The target is a GNAT family N-acetyltransferase from Alteribacter.

Target sequence: MFDWKWMTKEDALTIANWEYEKPYDFYNMNEDSEDLDEFLNPFNWKHMCTAYMDGRLAGFAVFKKSDETNEVEVSLGLRPDLTGKGFGTAFVETTMDKAFENGHVDVLVINVAAFNQRAISVYERTGFRKTAAYLQKTNQSSYPFVKMKKVSKMEISK

Starting binder sequence: FDDEFGLTPEQRRALEEAYENGSIRELFKARHEIVRRNRMSPEKAERLKQRALELASEILDRQ

Co-folded model of the target and the binder:
Amino acid sequence: MFDWKWMTKEDALTIANWEYEKPYDFYNMNEDSEDLDEFLNPFNWKHMCTAYMDGRLAGFAVFKKSDETNEVEVSLGLRPDLTGKGFGTAFVETTMDKAFENGHVDVLVINVAAFNQRAISVYERTGFRKTAAYLQKTNQSSYPFVKMKKVSKMEISK
Amino acid sequence: FDDEFGLTPEQRRALEEAYENGSIRELFKARHEIVRRNRMSPEKAERLKQRALELASEILDRQ
Repeated sequence: MFDWKWMTKEDALTIANWEYEKPYDFYNMNEDSEDLDEFLNPFNWKHMCTAYMDGRLAGFAVFKKSDETNEVEVSLGLRPDLTGKGFGTAFVETTMDKAFENGHVDVLVINVAAFNQRAISVYERTGFRKTAAYLQKTNQSSYPFVKMKKVSKMEISK
Repeated sequence: FDDEFGLTPEQRRALEEAYENGSIRELFKARHEIVRRNRMSPEKAERLKQRALELASEILDRQ
């Protein structure tokens, strides 16, 4: 059971301090100064939400409009100690519900590092499909990424 | 920073420099290294984390 809130300074600092076990330390916010600076910029918090489970900060999501009409790119993460424990599917499902609640979203887009087969499997189980592969510049290098998309149920009925 | 954390002079300097320079990134890096190297109890590690978060909040408020 996840409860959503808008990003706050306290939560943003807490999340920025998270450390994941290898190889997922690739996603540590504090390892990339550009990612950290963007995340801690209060202007960007209007696009960010936190998820709470049992009254504790459990995860976050960032919602950005993509270059495509009615597409929203989603970036998300669970608290490190919750990862690999079966919460991923439920977390992605609640994130999708949050993304669609505003009524103007036809397609969700997630860009995920190709090595992260655990996350890719969760996205596939929740209805995302691989649509592209590309090299992404991050952590001062280039890494293989996969673009994944999910179409809204309303879009399907058309 | 209190003596309860068992900071070496080098560790204390690293935290102080990060705070003086307004670098949240270096502040969090120093905190993580201290907890790892000093093998802090979970309770002591949490207190250091909370202190580091307080200092990071002060840095953001000034920027």

All structures and binding effects described here are computed predictions, and none is an experimental measurement.

## Variant 1: D2→E + Q11→E

With D2→E + Q11→E, predicted affinity is higher than for the starting design. Binder position 2 lies in a loop and position 11 in helix 1, and neither makes steady contact with the target before or after. The pair adds negative charge, but the contacts do not explain the gain. This variant becomes the running best.

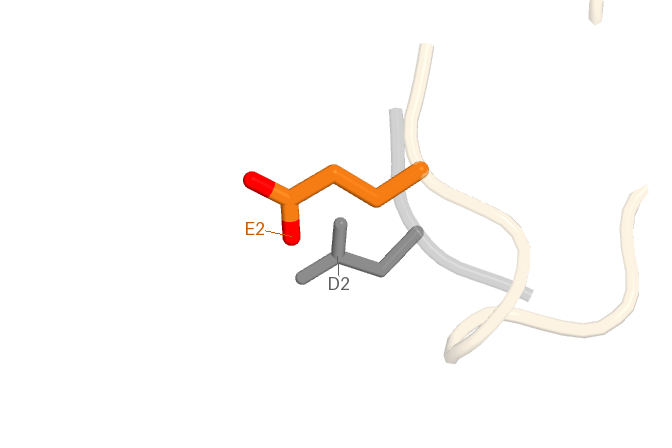
D2→E, with no target residue near enough to draw; close-ups show the old side chain in gray, the new one in orange and target residues in blue. Here and below, any dashes link polar atoms that lie close in one sampled model; the text follows the consensus of the predictions, so the two can differ.

## Variant 2: F28→Y + L53→F

F28→Y + L53→F is predicted to weaken binding. In the running best, F28 on helix 2 rests against target A16, N17 and N30, while L53 on helix 3 meets target L13. The variant cannot be placed reliably on the target. An added hydroxyl or a bulkier ring may crowd these sites, though their effects cannot be separated.

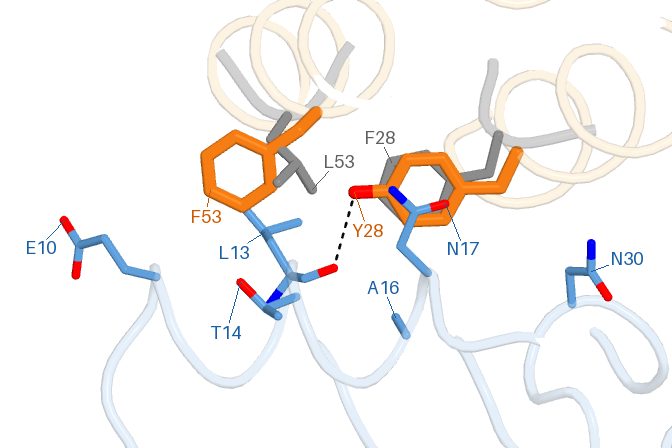
F28→Y + L53→F with target L13, A16, N17 and N30.

## Variant 3: F28→I + L60→I

F28→I + L60→I is expected to hurt substantially. F28 gives up the flat ring that lies against target A16, N17 and N30. L60, on helix 3 beside target K9, L13 and W45, keeps its size but now branches nearer the backbone. No dependable complex emerges, suggesting that hydrophobicity alone is insufficient at one or both positions.

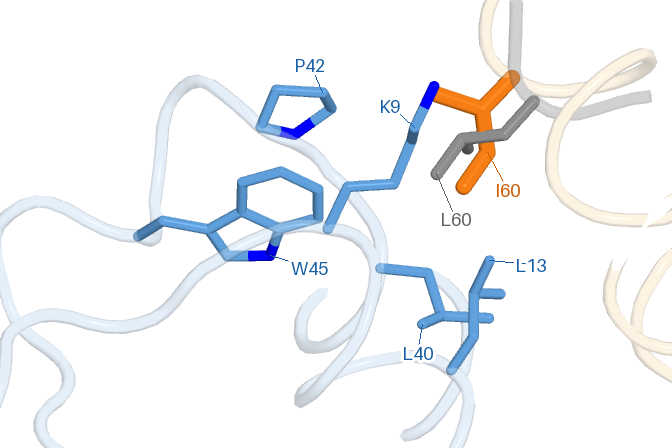
L60→I with target K9, L13 and W45.

## Variant 4: K29→S + A56→N

The K29→S + A56→N variant is predicted to bind worse, and its position on the target is uncertain. K29 on helix 2 only grazes target N30, whereas A56 on helix 3 sits against target L13. A polar amide is plausibly a poor neighbour for that leucine, but losing the lysine could also contribute.

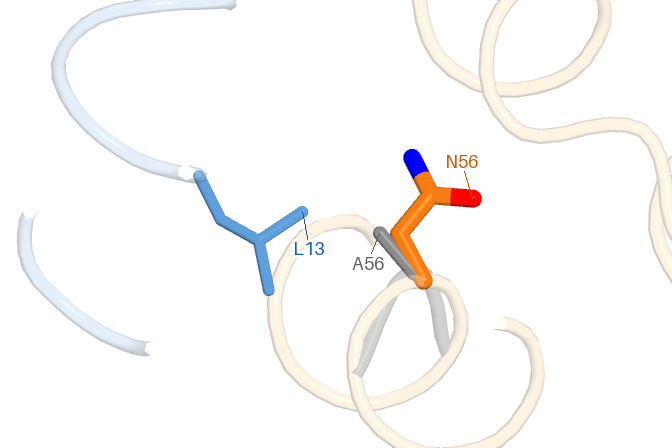
A56→N beside target L13.

## Variant 5: H32→Y

H32→Y lowers predicted affinity. The histidine, on binder helix 2, lies against target E19 and hydrogen-bonds to it; with tyrosine, the binding arrangement is unresolved. Tyrosine can also donate a hydrogen bond, but its hydroxyl lies farther from the backbone, so the site probably favors histidine's shorter reach.

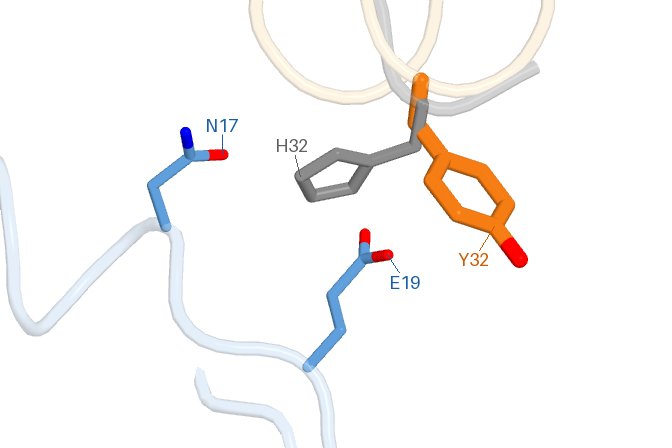
H32→Y with target N17 and E19.

## Variant 6: R25→A + A56→V

R25→A + A56→V is predicted to weaken binding sharply, leaving no credible placement. R25 on helix 2 hydrogen-bonds with target N30 and lies along target N30, S33 and L36, a surface alanine is too short to cover. Valine at binder position 56 adds branched bulk beside target L13 and is less suited to a helix than alanine. Either change could be responsible.

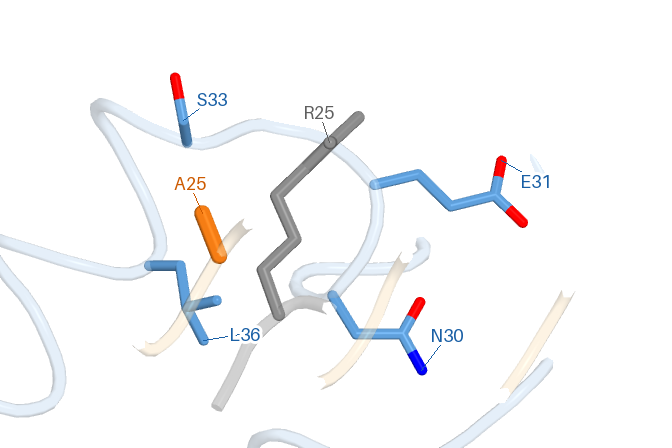
R25→A with target N30, S33 and L36.

## Variant 7: L53→Y + A56→N

Predicted affinity is much lower with L53→Y + A56→N. Both original side chains contact target L13 from helix 3, and the variant has no well-defined position on the target. The likely cost is surrounding an exposed leucine with larger, more polar groups in place of compact hydrocarbon ones.

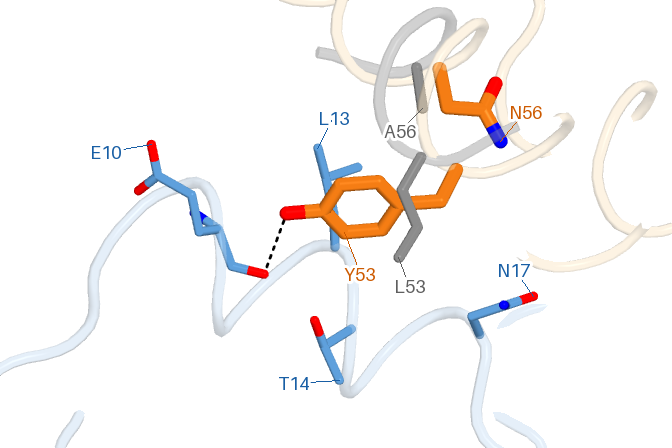
L53→Y + A56→N with target E10, L13, T14 and N17.

## Variant 8: F28→N

F28→N is expected to hurt, and the modelled complex becomes unreliable. This variant isolates binder position 28. Although target N17 and N30 are polar, a small amide cannot cover them and A16 as the phenyl ring does. Together with the tyrosine and isoleucine variants, this suggests a preference for a flat, nonpolar face.

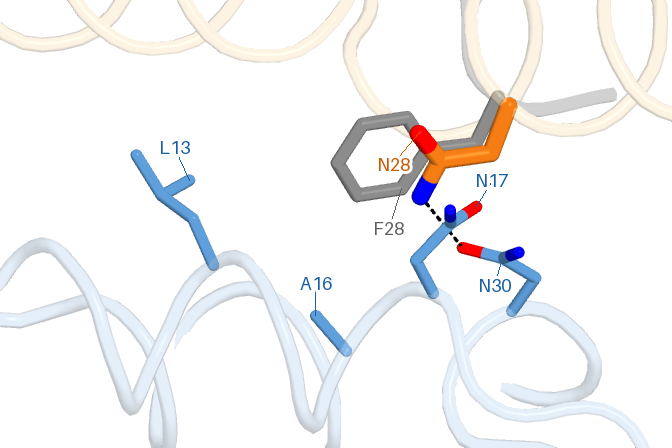
F28→N with target A16, N17 and N30.

## Variant 9: S57→R

The S57→R variant is predicted to bind far worse. S57 on helix 3 hydrogen-bonds to target K9, and with arginine no convincing arrangement is found. Serine can accept a hydrogen bond from lysine, whereas arginine brings bulk and a like charge, so crowding and repulsion are both reasonable explanations.

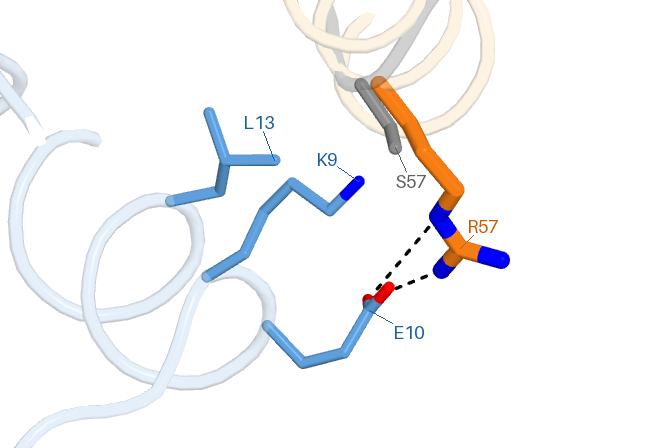
S57→R with target K9, E10 and L13.

## Variant 10: E54→A + E58→Q

E54→A + E58→Q is predicted to strengthen binding. Neither helix 3 position has a steady target contact in either design, yet the binder shifts. R25 leaves target N30 and L36 for D37, F28 gains contact with target L36, and binder R31 hydrogen-bonds to the target N30 backbone. Removing negative charge may help near this acidic target surface, though no direct contact establishes that. The variant becomes the running best.

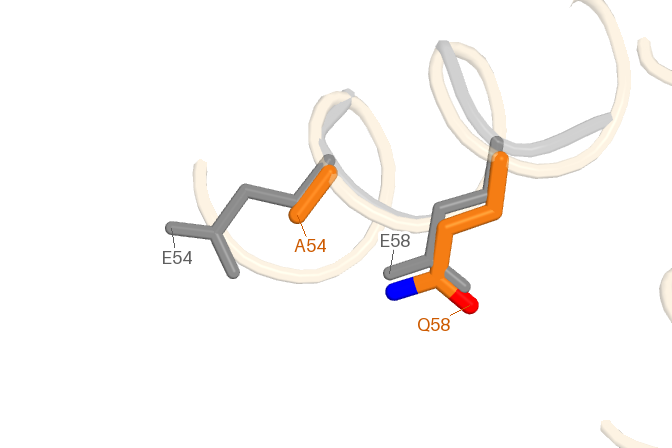
E54→A + E58→Q, with the old binder laid onto the new pose and no target residue near enough to draw.

## Variant 11: K49→L + Q63→R

With K49→L + Q63→R, predicted affinity is lower. In the new running best, K49 on helix 3 hydrogen-bonds to target N17, forms a salt bridge with target E19 and touches target N30. Leucine can make none of those polar bonds and only brushes N17. The binder's terminal residue trades a faint contact with target P42 for one with D37, and R25 returns to target N30 as the binder moves. The lost lysine bonds are the likelier cause, although that change is not tested alone.

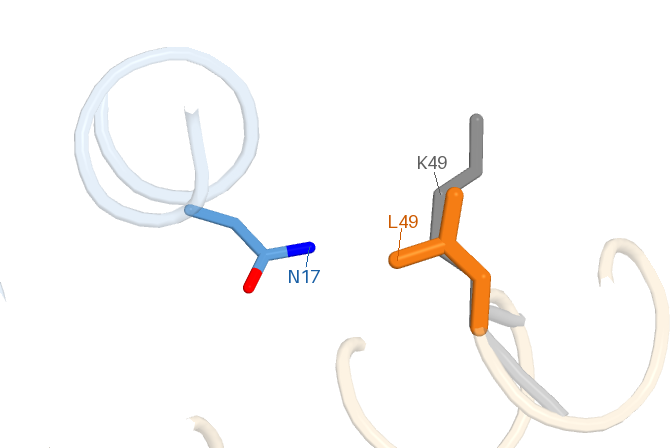
K49→L beside target N17, with the old binder laid onto the new pose.

## Variant 12: E11→Q + R25→L

E11→Q + R25→L is predicted to weaken binding. Binder position 11 regains its starting residue and remains out of steady contact. R25, which lies against target E34 and forms a salt bridge with target D37, gives way to a leucine resting on target N30, S33 and L36. The binder shifts, gaining a hydrogen bond from H32 to target E19 but losing R31's bonds to target N30 and E31. Nonpolar packing may not replace arginine's polar interactions, though undoing an earlier change could also matter.

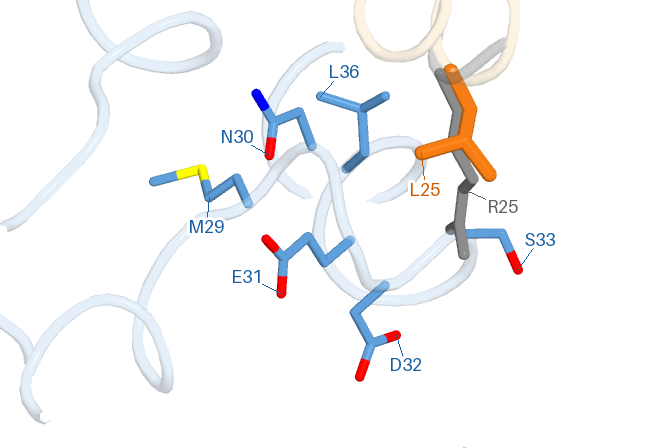
R25→L with target N30, S33 and L36, the old binder laid onto the new pose.

## Variant 13: I24→V + E46→R

The I24→V + E46→R variant is predicted to bind worse. On helix 2, valine keeps isoleucine's contact with target L40, but with a smaller side chain. On helix 3, E46→R removes a like charge near target E19 without gaining a steady partner. As the binder moves, R25 leaves target D37 and R31 switches its salt bridge from target E31 to E19. Relieving an apparent repulsion does not guarantee a predicted gain when packing also changes.

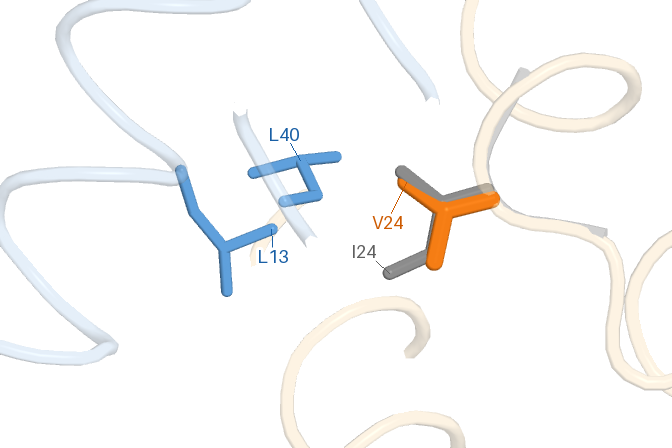
I24→V with target L13 and L40, the old binder laid onto the new pose.

## Variant 14: R25→H + K29→M

R25→H + K29→M is expected to hurt. Histidine rests on target S33 and L36 without arginine's salt bridge to D37, and M29, like the lysine before it, only skims the target. The binder repositions, bringing F28 to target N17 and L53 to target L13, but R31 loses its bonds to target N30 and E31. Both changes remove positive charge near acidic target residues, which may outweigh the new packing.

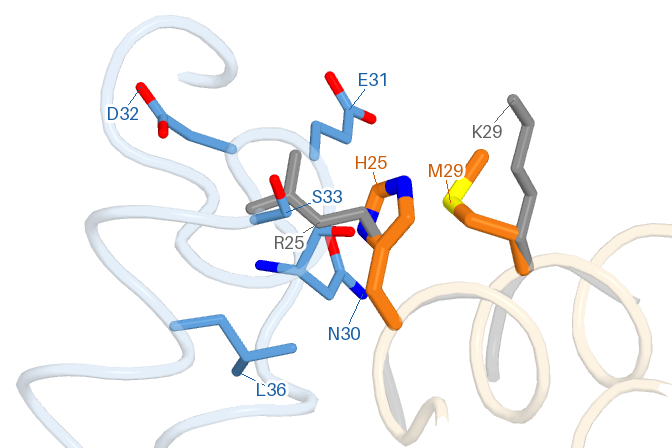
R25→H + K29→M with target N30, E31, S33 and L36, the old binder laid onto the new pose.

## Variant 15: R25→H + F28→W

Predicted affinity is far lower for R25→H + F28→W, and the binder's placement is unclear. Position 25 again loses the charge that pairs with target D37. F28, which in the running best lies against target N30, S33 and L36, becomes a larger double ring. The steeper decline than in variant 14 suggests that tryptophan fits poorly, although the two variants also differ at binder position 29.

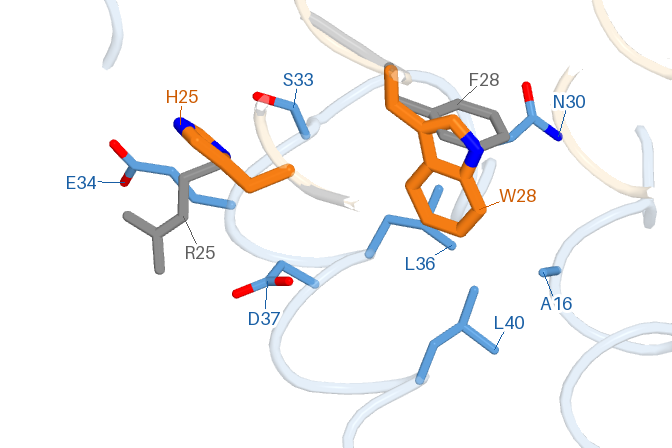
F28→W + R25→H with target N30, S33, L36 and D37, the variant laid onto the earlier design's pose.

## Variant 16: E46→V + D61→S

E46→V + D61→S is predicted to weaken binding greatly, with no trustworthy complex resulting. Valine removes the like charge near target E19, but serine gives up the salt bridge between D61, on helix 3, and target K9. Losing that pairing is a plausible cause, although valine could also unsettle the helix.

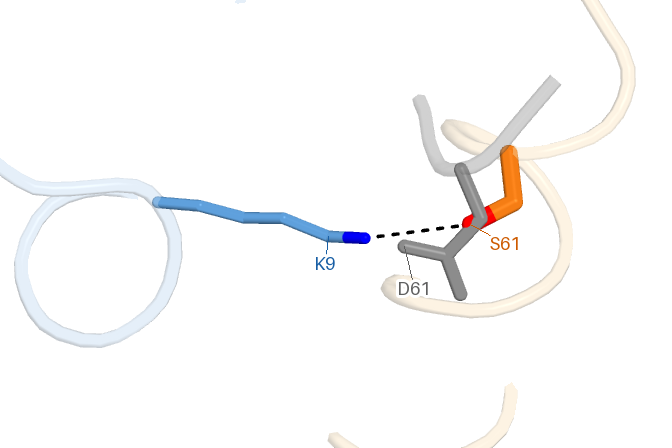
D61→S beside target K9.

## Variant 17: R31→Q

With R31→Q, predicted affinity is much higher. Arginine on helix 2 bonds to the target N30 backbone and forms a salt bridge with target E31; glutamine instead hydrogen-bonds to target N17. The binder shifts so that R25 leaves target D37 and recovers its contacts with N30 and L36, while binder E46 no longer sits close to target E19. The shorter, neutral amide appears to allow a better overall fit, even at the cost of salt bridges. This variant becomes the running best.

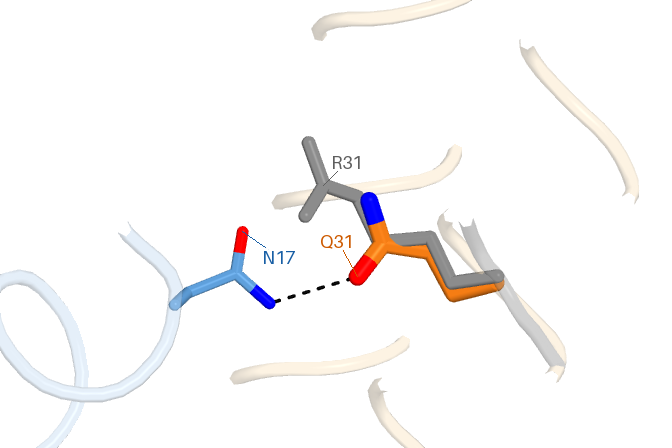
R31→Q beside target N17, with the old binder laid onto the new pose.

## Variant 18: I24→R

I24→R is expected to hurt badly. Isoleucine on helix 2 makes a hydrophobic contact with target L40, and the arginine variant cannot be positioned with any certainty. A long, charged side chain probably fits poorly here and would be costly to shield from water. The change is not kept.

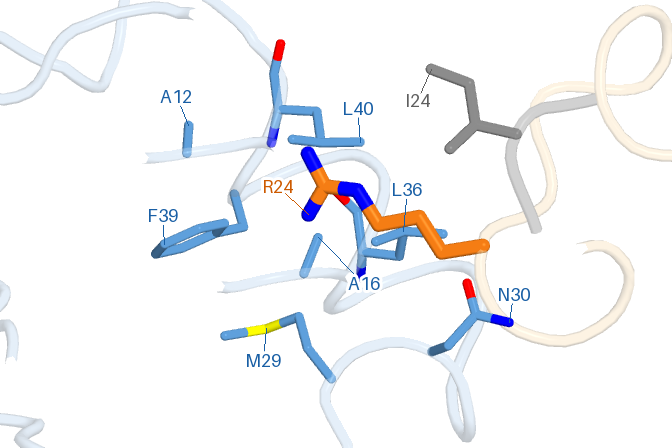
I24→R with target A16, L36, F39 and L40, the variant laid onto the earlier design's pose.

## What the predictions favor

Variant 17 is the best design overall, carrying D2→E + Q11→E + R31→Q + E54→A + E58→Q. It is predicted to bind far better than the starting design, and its interface is modelled with confidence.

Final binder sequence: FEDEFGLTPEERRALEEAYENGSIRELFKAQHEIVRRNRMSPEKAERLKQRALALASQILDRQ

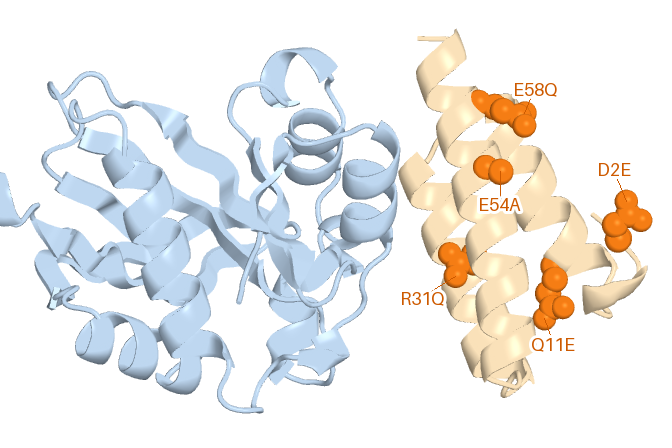
The final complex, with the target in pale blue, the binder in pale orange and side chains that differ from the start as orange spheres.

On binder helix 2, the predictions favor hydrophobic I24 against target L40 and the phenyl ring of F28 across target A16, N17 and N30. Polar side chains surround these contacts: R25 reaches the target N30 backbone, neutral Q31 bonds to target N17, H32 bonds to target N17 and E19, and R36 forms a salt bridge with target E19.

On helix 3, they favor nonpolar L53, A56 and L60 around target L13, with K49 against target N17. Target K9 is best met by the small hydrogen-bond acceptor S57 and the acidic D61. Support for positions 25, 49, 53, 56, 60 and 61 comes from contacts and paired changes, so their individual requirements are less certain.

The predictions disfavor arginine at binder positions 24, 31 and 57, tyrosine at 32, replacing the ring at 28, and larger or more polar groups around target L13. Surface charge outside the contacts is worth varying, but an extra salt bridge is expected to help only when it suits the fit of the whole interface.